A loop phenylalanine, with acidic residues on one side and arginines on the other, was the landmark of this site on the bacterial arsenate reductase ArsC. The binder was a nanobody. All structures and outcomes were computed rather than measured, with each change in binding standing for a shift in how a structure prediction model scored the interface.

Target sequence: MKKVLFVCIENSCRSQIAEAFAKIYGKDIIEPYSSGSRPSGIVNPKAIESMKEIGCDMTTHTSKSLSDIPDIEYDYVITMGCGDECPFVRAKHREDWGIPDPKEMDDDGFREVRGMIEEKVKELIRMLKQNQ

Starting nanobody: QVQLQESGGGLVQAGGSLRLSCAASGTIVSKKSMGWYRQAPGKQREWVAGINIRGRTIYADFVKGRFTISRDNAKNTVFLQMNSLKPEDTAVYYCNREFGSPYYEDNPWGKGTQVTVSS

Residues are numbered sequentially along each chain, not by an antibody scheme. In the starting model, that phenylalanine, target Phe88, was surrounded by binder Ser33, Asn52, Ile58, Glu98 and Phe99. Binder Arg97, Asp61 and Glu98 formed salt bridges with target Asp84, Arg90 and Arg94, respectively. Each mutant was made from, and compared with, the best design so far, called the working design.

## Mutant 1: Arg56Glu and Glu98Arg

Arg56Glu in CDR2, together with Glu98Arg in CDR3, was far inferior by the score. Binder Arg56 had only grazed target Phe88, whereas Glu98 had lain against that ring and formed a salt bridge with target Arg94. The mutant could not be placed reliably on the target. Turning an attractive pair into neighboring arginines was a likely cause, although the two charge reversals were not tested separately.

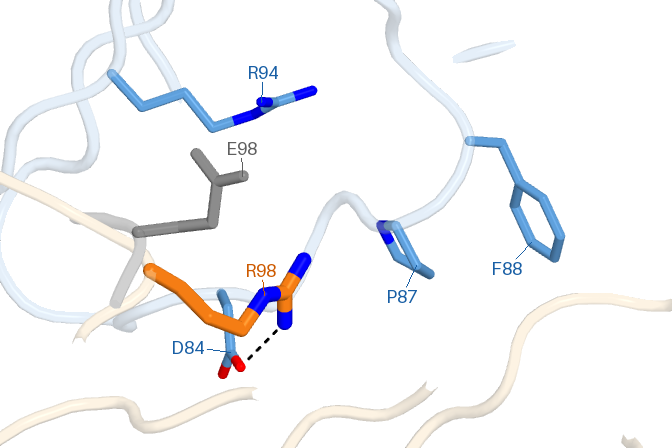
Glu98Arg near target Asp84, Pro87, Phe88 and Arg94, with the old side chain in gray, the new one in orange and target residues in blue. The close-ups each come from a single predicted structure, whose polar contacts are dashed; the text counts only contacts that most of the models share.

## Mutant 2: Asn52Glu

The CDR2 mutation Asn52Glu was expected to reduce affinity sharply. The asparagine had rested against target Phe88, and with glutamate the binding mode became uncertain. A longer, charged side chain probably fitted poorly beside an aromatic ring, on a target loop already made acidic by Asp84 and Glu85.

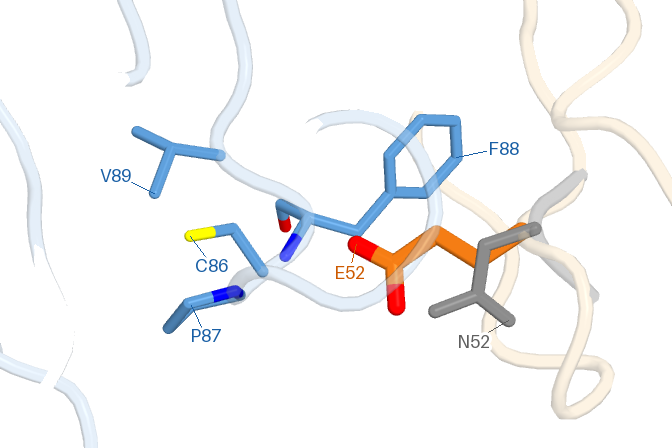
Asn52Glu laid onto the working design's pose, with target Cys86, Pro87, Phe88 and Val89.

## Mutant 3: Arg97Gln

By the score, Arg97Gln in CDR3 was greatly inferior to the working design. The arginine had formed a salt bridge with target Asp84, and no dependable complex was predicted without it. Glutamine can donate hydrogen bonds but is shorter and neutral, which suggested that charge or reach mattered here.

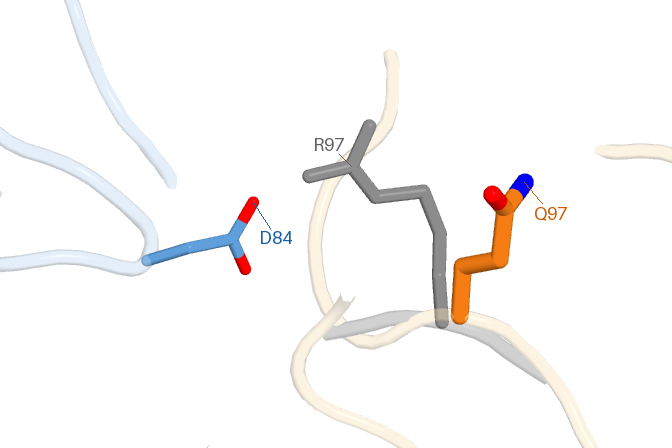
Arg97Gln superimposed on the working design's pose, beside target Asp84.

## Mutant 4: Ile58Leu

Ile58Leu in CDR2 was inferior by the score. Leucine kept the isoleucine's contacts with target Phe88 and Arg90 and also reached Val89. Elsewhere, however, binder Ser33 lost its contact with target Phe88, and binder Phe99 lost target Glu95. Moving the side chain's branch point may have shifted the nanobody enough to loosen the surrounding fit.

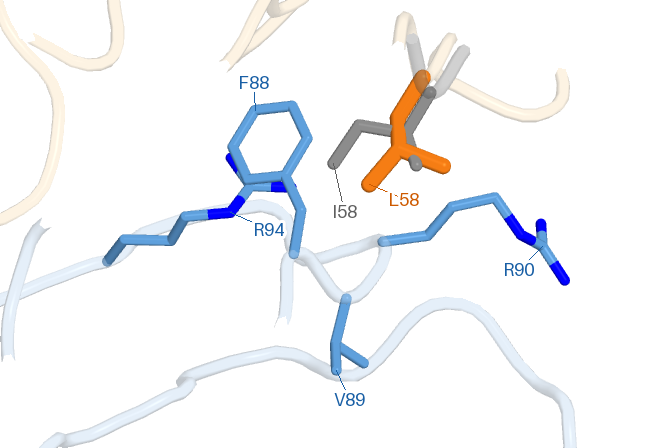
Ile58Leu among target Phe88, Val89, Arg90 and Arg94.

## Mutant 5: Arg56Met and Phe99His

Combining Arg56Met with the CDR3 mutation Phe99His was expected to reduce affinity greatly, and the resulting pose was unreliable. Binder Arg56 had been peripheral, but Phe99 had nestled among target Thr79, Gly83, Asp84, Phe88, Arg94 and Glu95, with a main-chain hydrogen bond to Arg94. The smaller, more polar histidine plausibly filled that space poorly, though a contribution from the methionine could not be excluded.

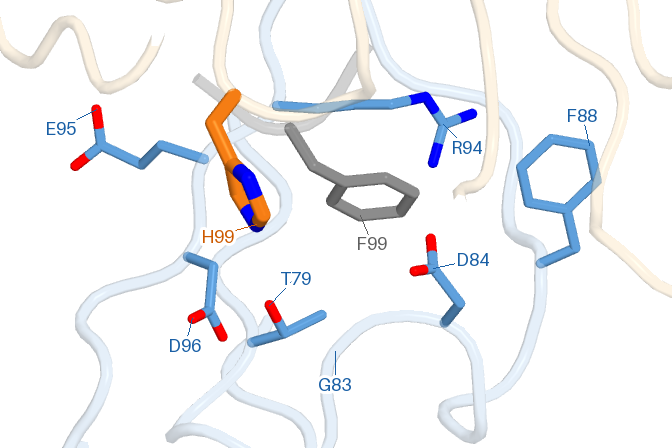
Phe99His with target Thr79, Gly83, Asp84, Phe88 and Arg94 through Asp96.

## Mutant 6: Ser33Asp and Asn52Val

Ser33Asp in CDR1 and Asn52Val in CDR2 gave a mutant that was far inferior by the score. Both original residues had touched target Phe88, and the serine had also hydrogen-bonded to Asp84. The new contacts could not be modelled with confidence. Aspartate may have repelled target Asp84, or the branched valine may have fitted badly against the ring.

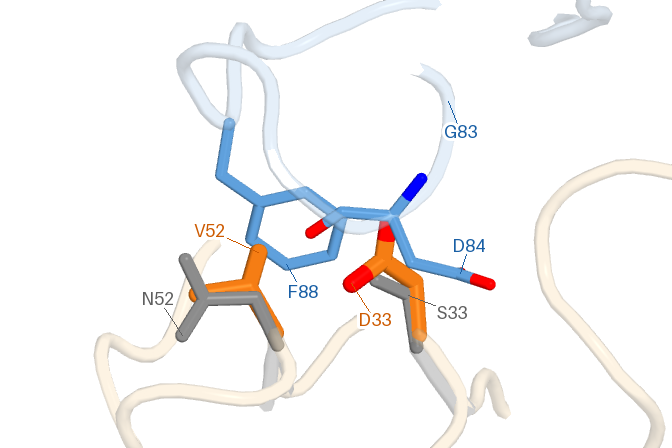
Ser33Asp and Asn52Val laid onto the working design's pose, with target Gly83, Asp84 and Phe88.

## Mutant 7: Arg97Tyr

With Arg97Tyr, a large reduction in affinity was expected, so the starting sequence remained the working design. Tyrosine could not reproduce the salt bridge to target Asp84, and the prediction settled on no trustworthy pose. A large aromatic residue had now failed like glutamine, strengthening the inference that this position needed positive charge.

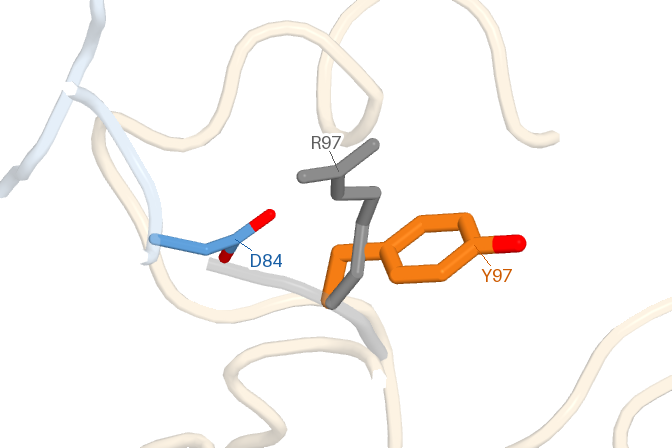
Arg97Tyr overlaid on the working design's pose, next to target Asp84.

## Mutant 8: Lys32Ile

Lys32Ile in CDR1 was superior by the score and became the working design. Lysine had made only marginal contact with target Asp84, whereas isoleucine packed against it. Although lysine might seem the natural partner for an aspartate, it had formed no salt bridge. A compact, less flexible side chain probably offered the loop a steadier surface.

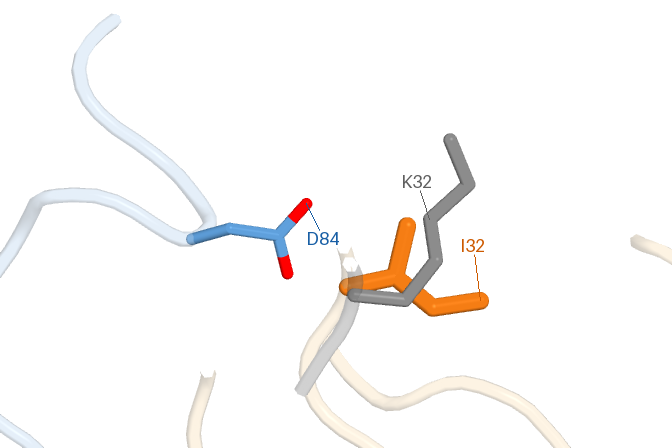
Lys32Ile beside target Asp84.

## Mutant 9: Ile58Val and Ser101Gly

Together, Ile58Val and the CDR3 mutation Ser101Gly were expected to enhance affinity, and both were kept. In the working design's model, binder Ile58 had touched target Phe88, Val89 and Arg90; valine gave up only Val89. Binder Ser101 had brushed target Asp96 and Trp97, while glycine made no consistent contact.

Elsewhere, binder Trp47 gained target Glu73 and lost Arg94, and binder Phe99 parted from target Phe88. Target Glu85 picked up packing from binder Ile53 and a hydrogen bond to its backbone from binder Arg54. The smaller residues may have let the loops settle better, but neither mutation could be credited alone.

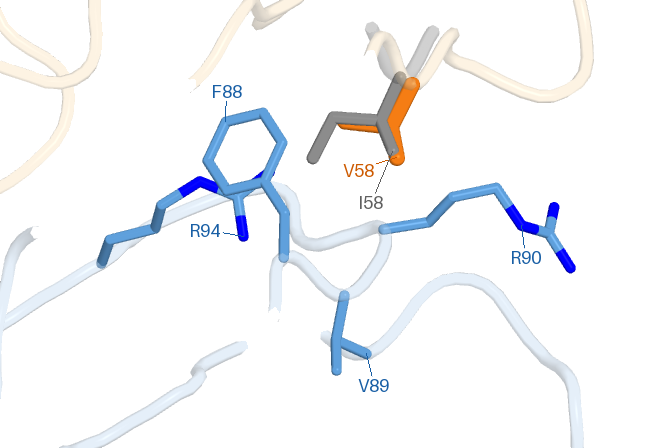
Ile58Val with target Phe88, Val89, Arg90 and Arg94.

## Mutant 10: Gly100Thr

The CDR3 mutation Gly100Thr proved superior by the score and was carried forward. In the working design, the glycine had hydrogen-bonded backbone to backbone with target Arg94. Threonine paired in this way with both Arg94 and Asp96. Beta-branched residues favor extended conformations, so it may have held CDR3 in a shape suited to the target strand.

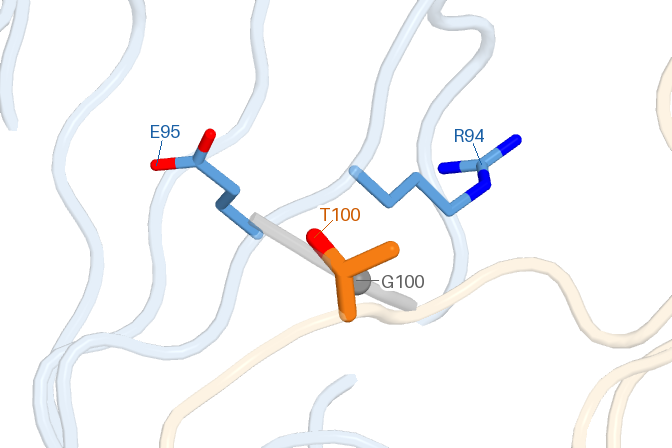
Gly100Thr alongside target Arg94 and Glu95.

## Mutant 11: Tyr104Ser

Tyr104Ser, further along CDR3, was expected to reduce affinity and was dropped. The tyrosine had lain against target Asp84 and Asp96 and hydrogen-bonded to the Asp84 backbone. Serine made no lasting contact, and binder Tyr103 also lost touch with target Gly98. Keeping a hydroxyl was apparently insufficient without the ring's reach and surface.

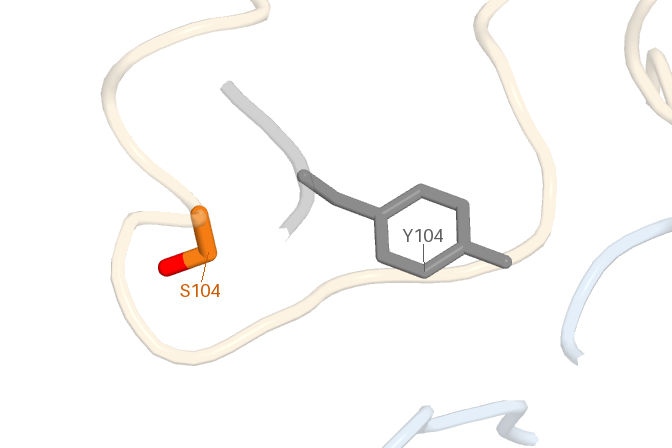
Tyr104Ser with the old binder laid onto the new pose and no target residue near enough to draw.

## Mutant 12: Ser33Arg

Ser33Arg left the design far inferior by the score. The serine had hydrogen-bonded to target Asp84 and touched Phe88, and no reliable arrangement emerged with arginine. Its charge complemented the acidic loop, so bulk was the likelier problem. Alongside the earlier double mutant containing Ser33Asp, this suggested a position suited to a small, neutral hydrogen-bond donor.

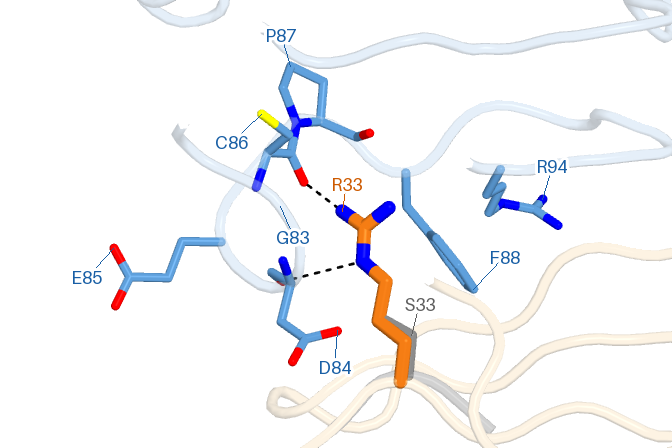
Ser33Arg with target Gly83 through Phe88, and Arg94.

## Mutant 13: Tyr59Trp

Tyr59Trp in CDR2 was roughly equivalent by the score, and the working design kept its tyrosine. Either ring only skimmed target Arg90, so the position probably lay too far toward the edge for a larger aromatic residue to matter.

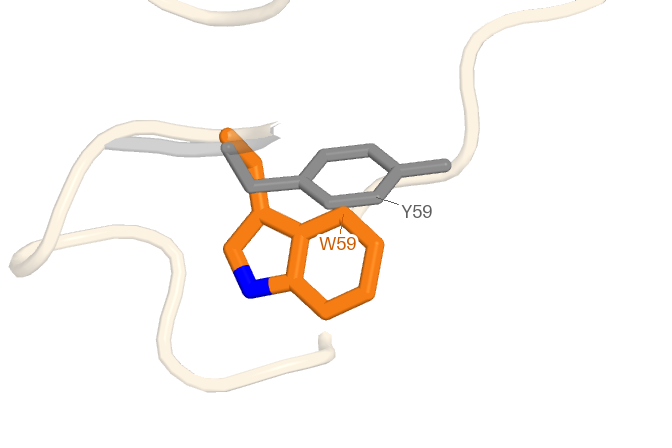
Tyr59Trp, with no target residue close enough to be shown.

## Mutant 14: Val58Leu and Thr100Ser

For Val58Leu with Thr100Ser, reduced affinity was expected, and neither was retained. Leucine added target Val89 to the contacts with Phe88 and Arg90, while serine preserved the backbone bonds to target Arg94 and Asp96. The contacts therefore did not explain the decline. Leucine had been unfavorable here before, but losing threonine's branch might also have contributed.

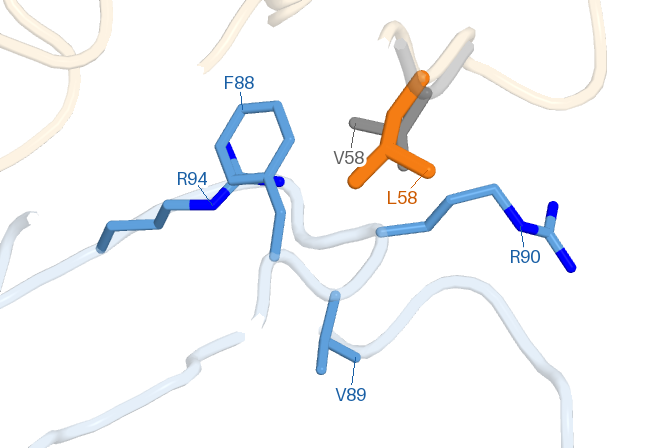
Val58Leu near target Phe88, Val89, Arg90 and Arg94.

## Mutant 15: Gly101Lys

Gly101Lys in CDR3 was much inferior by the score and was discarded. Like glycine, lysine scarcely met target Asp96. Binder Thr100 gained a hydrogen bond to the target Arg94 backbone, but binder Pro102 lost target Trp97, and binder Tyr104 lost both its bond to the target Asp84 backbone and its packing against Asp96. The long side chain may have reshaped CDR3 at its neighbors' expense.

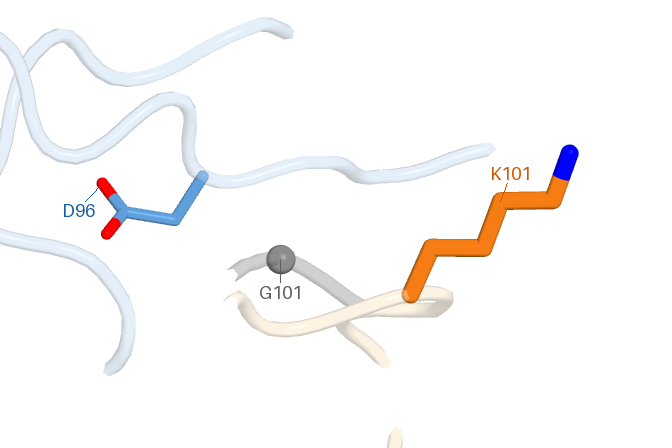
Gly101Lys beside target Asp96.

## The resulting design

The best design overall was mutant 10, carrying Lys32Ile, Ile58Val, Gly100Thr and Ser101Gly. It was far superior to the starting nanobody by the score, and its interface was predicted with confidence.

Final sequence: QVQLQESGGGLVQAGGSLRLSCAASGTIVSKISMGWYRQAPGKQREWVAGINIRGRTVYADFVKGRFTISRDNAKNTVFLQMNSLKPEDTAVYYCNREFTGPYYEDNPWGKGTQVTVSS

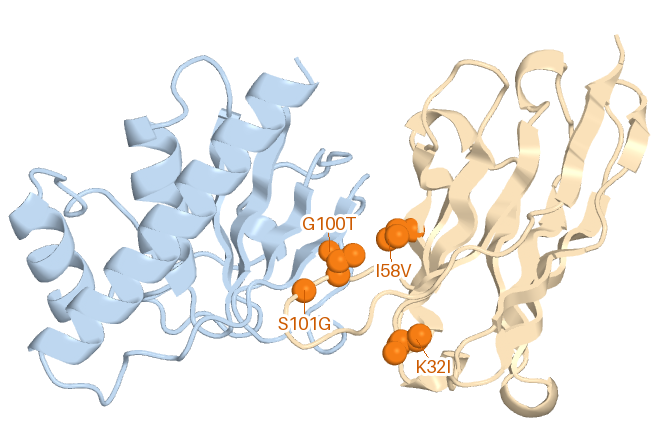
The final complex, with the target in pale blue, the binder in pale orange and side chains that differ from the start as orange spheres.

At the target's acidic loop, the predictions favored surrounding Asp84 with a positive charge at binder position 97, a small hydrogen-bonding serine at 33, isoleucine at 32 and tyrosine at 104. Around target Phe88 and Arg94, they favored a neutral asparagine at binder position 52, valine or isoleucine at 58 and, on the weaker evidence of double mutants, glutamate at 98 and phenylalanine at 99. Framework Trp47 and Asp61 also met target Arg90 but were never varied.

Along the target strand from Arg94 to Asp96, the predictions favored backbone pairing through a threonine at binder position 100, followed by a small residue. They argued against neutralizing binder position 97, introducing charged side chains at 33, 52 or 101, placing leucine at 58 and removing the ring at 104.